Shaping a nanobody against aminopeptidase N

The target is aminopeptidase N from Pontibacterium, possibly a single domain of it: MNATTCPTPSPLNDEAFISAFEDLSLSPELFDHKGHMRICWLYLNRYSLDIALQRTCDGIQSYATSLGATDKFDYPLTAAFVRIMSQRVDADTTANWATFLDQNKDLVDDAKGVIRQYDATLVK

The starting binder is a nanobody of 113 residues: DVQLVESGGGLVQPGGSLRLSCAASESDFSLYYMAWYRQGPGEQRELVAVISPTGGAAYADSVKGRFTISRDNAKNMVYLLMSNLRPEDTAVYYCNRLNGSPWGQGTQVTVSS

Co-folded model of the target and the binder:
């Protein structure tokens, strides 16, 4: 038995990521900030803004509920994030996740700052 | 307009079981997260269970292991199977989209010895 580490989970492909999120089996280690961005990005590439917004917000709320963390979910903040992401997805011609992350490092590194510029009332 | 019709409530002894049903008139029902809520006497409405469009379910801690939410997208139905009922489960039960409005009339569940 290796004494150093367990293997890290392999990255899930897009369909497996969505499925794990929706059946509430997605590991919390895969649902960090980039994981939140990824589910939002996937839905925005598959659905209209209205549907993607509902599925992202409601899905994140359901995921938080499954972990007993419902008080940490902020619907207005999450909805604003989806709307910002929608603008970025609309500007992106590649529909490639790795490229999207590279082109949107401000969202990766300082999402609160980006949200504050969008609507300062949402960030305290 | 969305209409929600809850049914299946009633008077039951502690330890008993009930199955609640919800008929939803929603053209895009299969796309929505659906939920059961309850409101006890003098209490705020609280989330009991939520089910994703594809069947993933999460529960409030107070009902985990006793309640099961399910859905039938072909019939636009949501269900709540309640087992091992306790007096504190006494409430009016409502279904809705998660974060949806307006509310239906609900169905009364009373657990009494």
């Amino acid at each position: 038995m290796n004494a150093t580490t367990c293997p890290t989970p392999s990255p899930l492909n897009d369909e497996a990521f969505i499925s794990a999120f929706e059946d509430l089996s997605l590991s919390p280690e895969l649902f960090d900030h980039k994981g939140h961005m990824r589910i939002c990005w996937l839905y925005l590439n598959r659905y209209s803004l209205d549907i993607a917004l509902q599925r992202t917000c409601d899905g994140i709320q359901s995921y938080a509920t499954s972990l007993g963390a419902t008080d940490k979910f902020d619907y207005p903040l999450t909805a604003a994030f989806v709307r910002i992401m929608s603008q970025r997805v609309d500007a992106d011609t590649t529909a490639n996740w790795a490229t999207f992350l590279d082109q949107n490092k401000d969202l990766v590194d300082d999402a609160k700052g980006v949200i504050r510029q969008y609507d300062a009332t949402l960030v305290k | 307009d969305v209409q929600l019709v809850e049914s299946g409530g009633g008077l039951v002894q502690p330890g008993g079981s009930l199955r609640l049903s919800c008929a939803a008139s929603e053209s895009d029902f299969s796309l929505y997260y659906m939920a059961w809520y309850r409101q006890g006497p003098g209490e705020q409405r609280e989330l009991v269970a939520v089910i994703s469009p594809t069947g993933g379910a999460a529960y409030a801690d107070s009902v985990k292991g006793r309640f099961t939410i399910s859905r039938d997208n072909a019939k636009n139905m949501v269900y709540l199977l309640m087992s091992n009922l306790r007096p504190e489960d006494t409430a009016v039960y409502y279904c809705n989209r998660l974060n949806g409005s307006p509310w239906g009339q609900g169905t009364q569940v009373t657990v009494s010895s």

The site is mostly helical. It takes in the target's F21 to L24, Y43, Y47, a stretch from D50 to T70, and Y75, and the nanobody meets it with all three CDR loops. Numbering is sequential along each chain, with no antibody scheme applied. All structures and effects here come from computer prediction, and none is measured. Each trial makes its substitutions in the running best, which at first is the starting binder.

What happens to binding with A to K at position 58 in CDR2, together with R to S at position 97 in CDR3? It is predicted to drop sharply. Before the change, the binder's small A58 rests against the target's T65 and S66, while R97 only grazes the target's Q54. The variant has no reliable placement on the target. Lysine may be too long for its spot, but either substitution could be responsible.

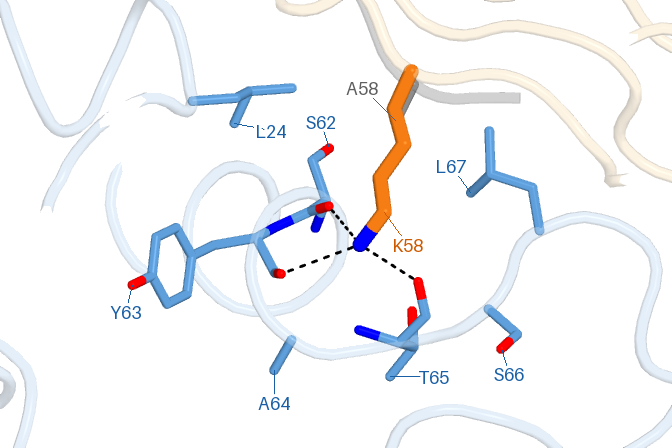
A to K at position 58, with the old side chain in gray, the new one in orange, and target residues including S62, T65 and S66 in blue. Throughout, dashed lines are the polar contacts of just the one model drawn; the description keeps to bonds found in a majority of the models.

How should Y to L at position 32 in CDR1 rank against the running best? Above it, with better predicted binding. The tyrosine lies against the target's Q54, whereas leucine hardly reaches it, and the binder's P53 also loses contact with the target's R55. These losses do not explain the gain, though a smaller side chain may let the loop settle more easily. L32 is carried forward.

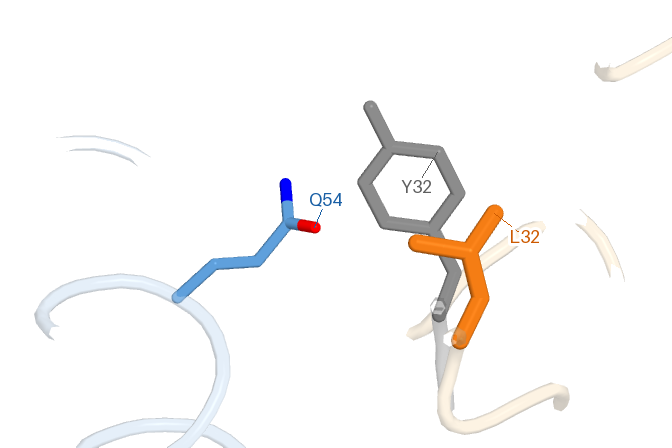
Y to L at position 32, beside the target's Q54.

Is it true that Y to S at position 33 in CDR1 would impair recognition of the target? Yes, severely, according to the prediction. The tyrosine covers the target's D58, G59 and S62, and with serine no dependable bound arrangement emerges. Glycine has no side chain, so G59 leaves a flat stretch of helix that suits a ring. Serine is probably much too small to cover it.

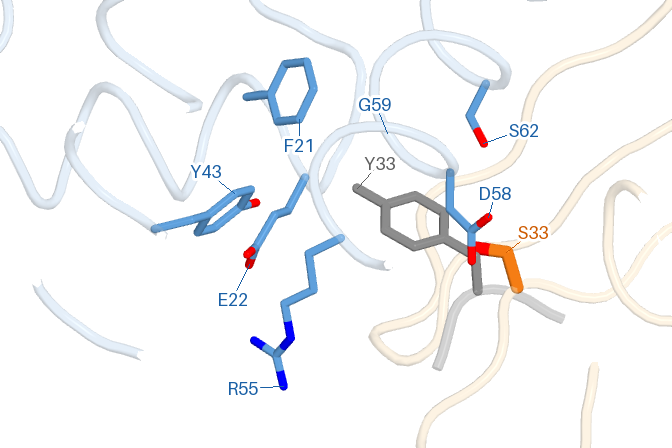
Y to S at position 33, with the target's R55, D58, G59 and S62.

Suppose position 33 went from Y to L instead: would the nanobody become a poorer binder? Yes, it is expected to be far poorer. The tyrosine's packing on the target's D58, G59 and S62 again gives way to an uncertain pose. Leucine is hydrophobic but branched and shorter, which suggests that a greasy side chain alone is not enough here.

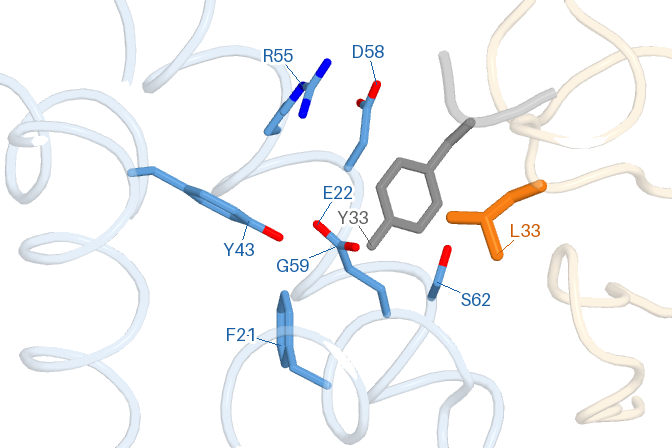
Y to L at position 33, near the target's D58, G59 and S62.

What is the verdict on G to R at position 56 in CDR2? It is predicted to be strongly detrimental. The glycine skims the target's E22, D23 and L24, and the arginine packs against D23. A positive charge beside an acidic patch looks attractive, yet no salt bridge appears. The new contact does not account for the decline; perhaps the loop needs glycine's backbone freedom.

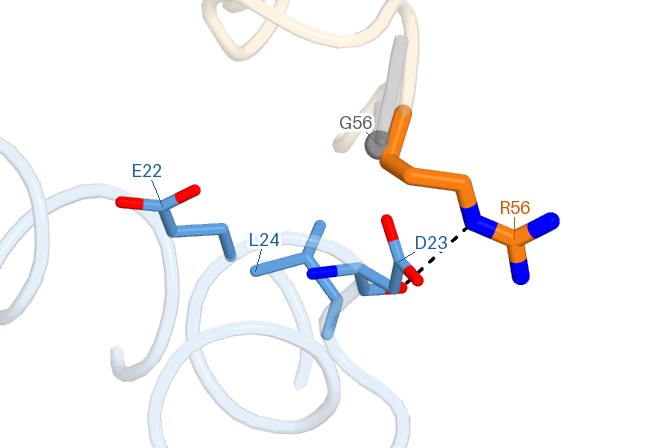
G to R at position 56, beside the target's E22, D23 and L24.

What happens to binding with S to R at position 52 in CDR2 and N to H at position 99 in CDR3? It likely falls a long way. The binder's S52 hydrogen-bonds to the backbone of the target's E22, while N99 hydrogen-bonds to the target's D58 and Q61 and leans on Y75. The variant cannot be positioned with confidence. Both replacements are larger and could disturb short polar contacts, but their effects cannot be separated.

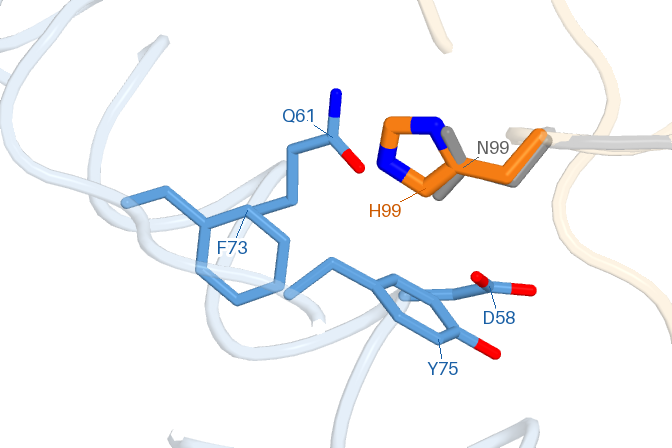
N to H at position 99, with the variant laid onto the earlier design's pose near the target's D58, Q61 and Y75.

Where should Y to Q at position 33 rank against the running best? Far below it in predicted binding. No convincing complex replaces the one in which tyrosine covers the target's D58, G59 and S62. Glutamine offers length and a polar tip, but it probably lacks the broad, rigid face this surface calls for.

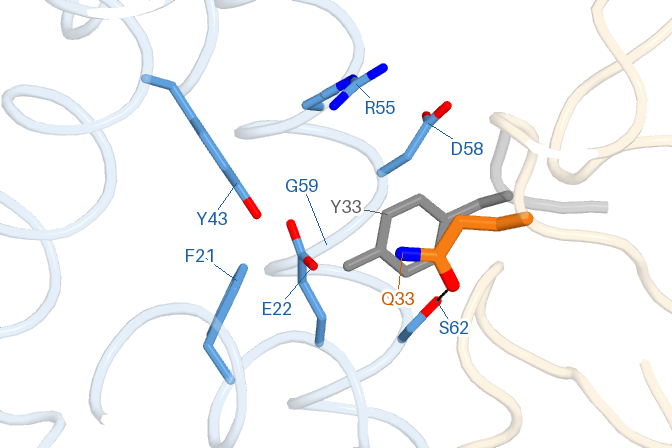
Y to Q at position 33, among the target's R55, D58, G59 and S62.

Would S to N at position 52, combined with L to N at position 98 in CDR3, impair recognition? No, recognition is predicted to improve. N52 keeps the serine's hydrogen bond to the backbone of the target's E22. At position 98, leucine packs on the target's D58 and Q61, whereas asparagine hydrogen-bonds to D58 and packs on D58 and Y75. An amide plausibly suits that carboxylate better than a hydrocarbon does.

Neighbouring contacts shift too. The binder's N99 gives up the target's D58, Q61 and Y75, while the binder's D28 and L32 come to rest on the target's I51, with L32 also meeting Q54. This trial alone cannot credit either substitution, and both are carried forward.

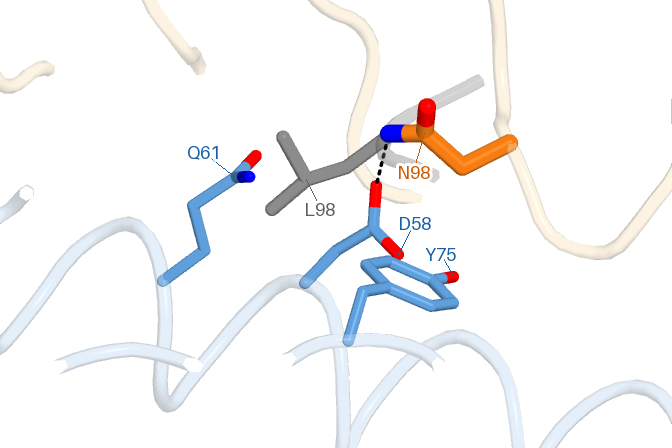
L to N at position 98, with the old binder laid onto the new pose beside the target's D58, Q61 and Y75.

Suppose Y to F at position 33 and A to T at position 57 in CDR2 were both present: would this be a poorer binder? Yes, much poorer, the prediction says. In the running best, Y33 spans the target's R55, D58, G59 and S62, and its backbone hydrogen-bonds to Q54. The binder's A57 just brushes the target's L24. Modest as the changes look, the variant has no trustworthy pose, and the pairing hides which matters more.

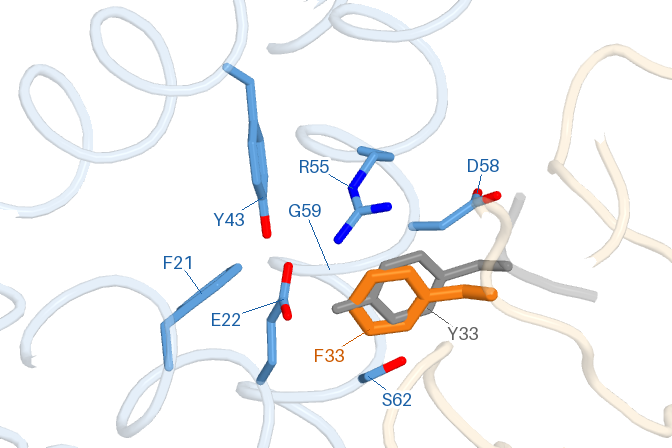
Y to F at position 33, with the target's R55, D58, G59 and S62.

What is the verdict on N to L at position 98, restoring the original residue? It is computed to be very detrimental. Leucine returns to packing on the target's D58 and Q61, without the hydrogen bond to D58. The binder's N99 regains the target's Q61 and Y75, and its K64 bonds to the backbone of the target's S66. However, CDR1 loses its packing on the target's I51 and L31's backbone bond to R55. With N52 unchanged, this points to N98 as the source of the earlier gain.

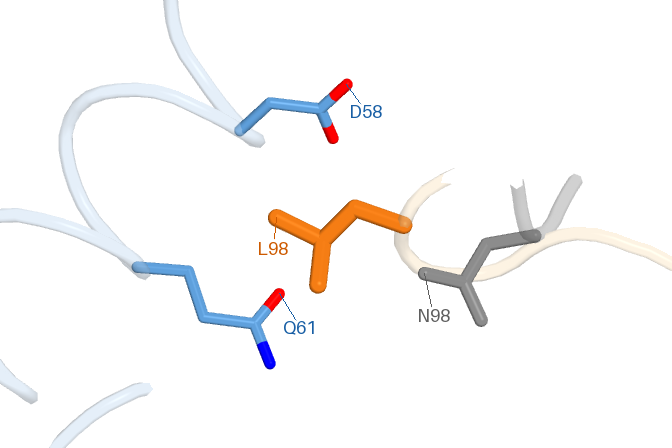
N to L at position 98, with the old binder laid onto the new pose near the target's D58 and Q61.

What happens to binding with Y to F at position 33 alone? It is expected to go down steeply. Phenylalanine keeps the backbone bond to the target's Q54 and the packing on R55, D58 and G59, but no longer reaches S62. The binder's N99 picks up contact with the target's Q54. Since the two rings differ only by a hydroxyl, that group appears to matter, perhaps for its reach toward S62, although no hydrogen bond is seen from it.

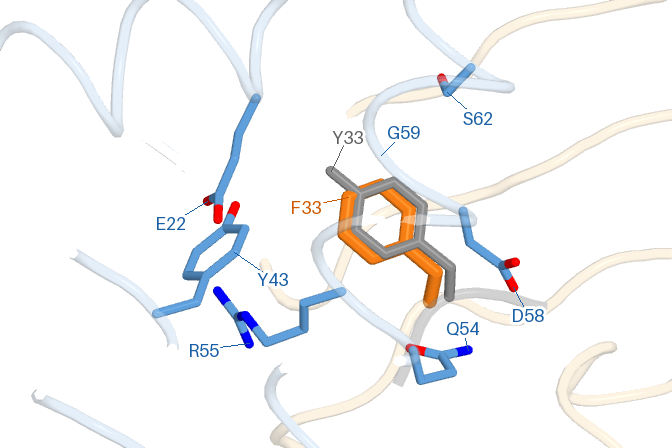
Y to F at position 33, alongside the target's Q54, R55, D58, G59 and S62.

How should A to T at position 57 alone rank against the running best? Below it, with weaker predicted binding. Both residues make only glancing contact with the target's L24, but the binder's neighbouring A58 comes away from the target's S66. Threonine's branched side chain may nudge the loop out of place while adding nothing itself.

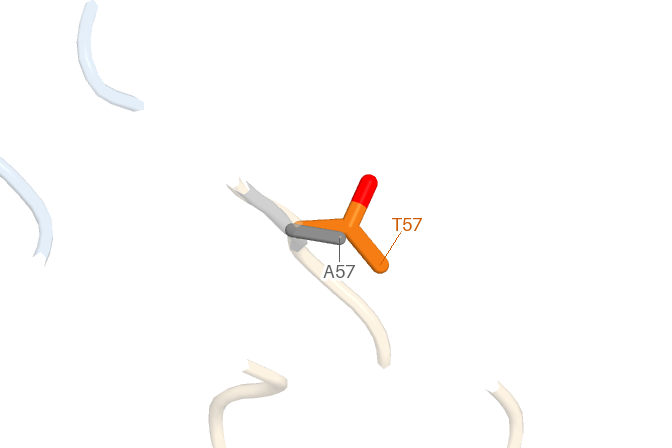
A to T at position 57, with no target residue close enough to be drawn.

Is it true that N to S at position 52 would impair recognition? It is not; predicted recognition improves. Both side chains hydrogen-bond to the backbone of the target's E22, and serine also packs against that residue, possibly because its shorter reach lets the loop sit closer. The earlier pair therefore seems to have gained despite N52. Serine is carried forward, alongside L32 and N98.

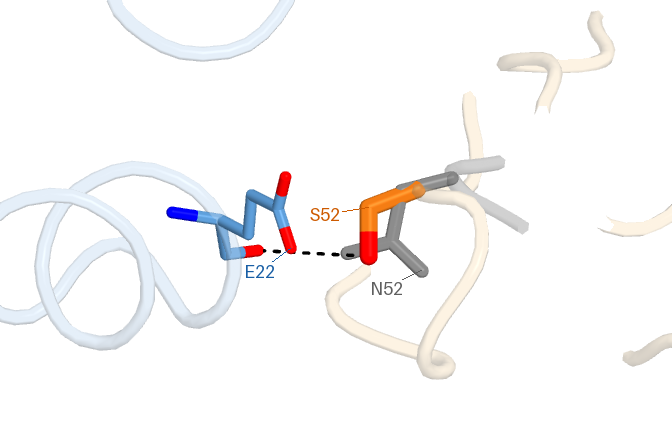
N to S at position 52, next to the target's E22.

Suppose L to I at position 31 in CDR1 came with A to K at position 58: would binding suffer? Yes, it is predicted to suffer greatly. The binder's L31 nestles against the target's Y47 and I51, with a backbone hydrogen bond to R55, and A58 fits against the target's S62, T65 and S66. The variant's pose is unresolved. Both variants containing K58 fare this way, which is consistent with crowding, but lysine is never tested alone and isoleucine's different branching could also contribute.

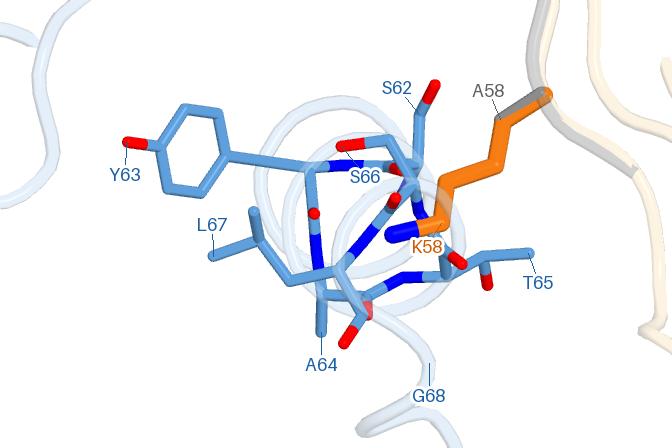
A to K at position 58, with the variant laid onto the earlier design's pose by the target's S62, T65 and S66.

What is the verdict on S to L at position 52? It is predicted to be highly detrimental. Serine packs on the target's E22 and hydrogen-bonds to its backbone, while the leucine variant finds no credible placement. Leucine's side chain is bulkier and cannot make that bond. Taken with the asparagine and arginine variants, this suggests a position suited to a small hydrogen-bond donor.

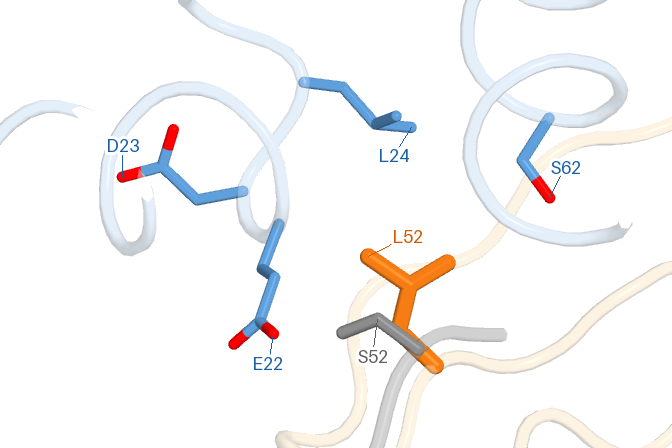
S to L at position 52, near the target's E22, D23 and L24.

What happens to binding with L to H at position 32 and T to K at position 54 in CDR2? It likely weakens a great deal. The binder's L32 packs on the target's I51 and Q54, and T54 sits at the fringe of the target's E22. How the variant would dock is unclear. A polar ring may suit I51 less well than leucine does, but the lysine could equally be the cause.

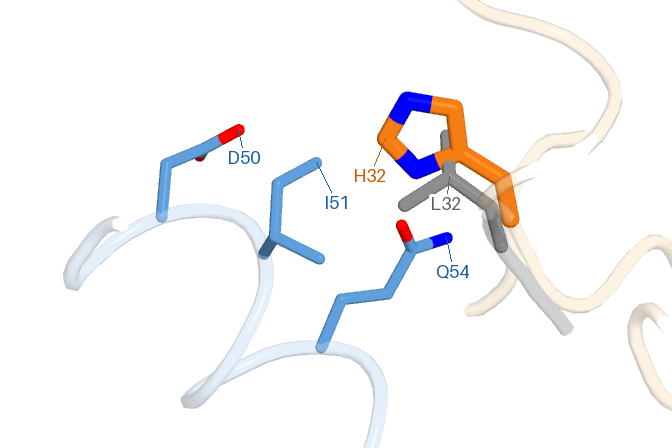
L to H at position 32, with the target's D50, I51 and Q54.

Where should Y to H at position 33, with P to S at position 53 in CDR2, rank against the running best? Far below it in modelled binding. Y33 covers the target's helix from R55 to S62, the binder's P53 also rests on R55, and the variant yields no firm pose. Histidine has a shorter reach and serine lacks proline's rigidity, so either change or both could explain the loss.

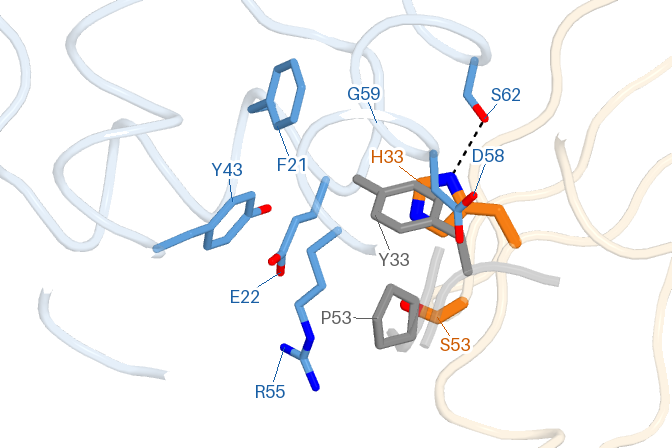
Y to H at position 33 and P to S at position 53, with target residues including R55, D58, G59 and S62.

The best design overall differs from the start by Y to L at position 32 and L to N at position 98: DVQLVESGGGLVQPGGSLRLSCAASESDFSLLYMAWYRQGPGEQRELVAVISPTGGAAYADSVKGRFTISRDNAKNMVYLLMSNLRPEDTAVYYCNRNNGSPWGQGTQVTVSS

It is predicted to bind far better than the starting nanobody, with a confidently modelled interface.

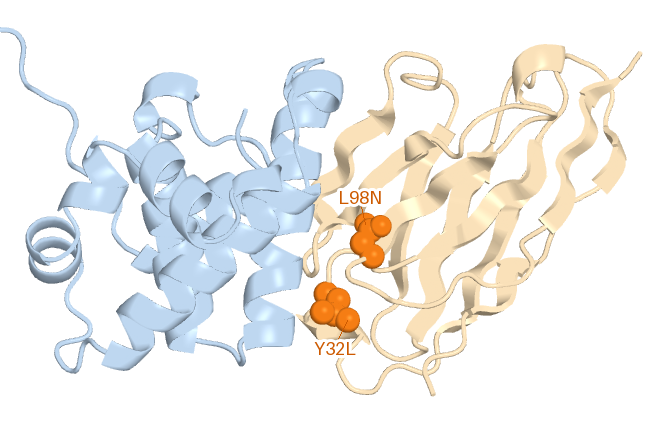
The whole final complex, with the target in pale blue, the binder in pale orange, and the side chains that differ from the start as orange spheres.

What does this target want from a binder? The predictions favor tyrosine at position 33, lying across the target's R55, D58, G59 and S62, where even phenylalanine falls well short. They favor asparagine over leucine at 98 to hydrogen-bond with the target's D58, and a small serine at 52 to meet the backbone of E22. Leucine is preferred to tyrosine at 32, where it joins the binder's L31 and D28 against the target's I51.

Other contacts support the final model, although their individual worth is untested. The binder's R97 forms a salt bridge with the target's D50, and N99 hydrogen-bonds to that same residue. The binder's L47, V50 and A58 lie along the target's helix from Q61 to S66, and P53 rests on the target's R55.

The predictions argue against replacing Y33, putting a hydrophobic side chain at 98, or adding bulk at 52, 56 and 57, and more tentatively at 58. Every variant that adds lysine or arginine to CDR2 fares much worse, though most carry a second substitution, so a compact CDR2 is the favored choice.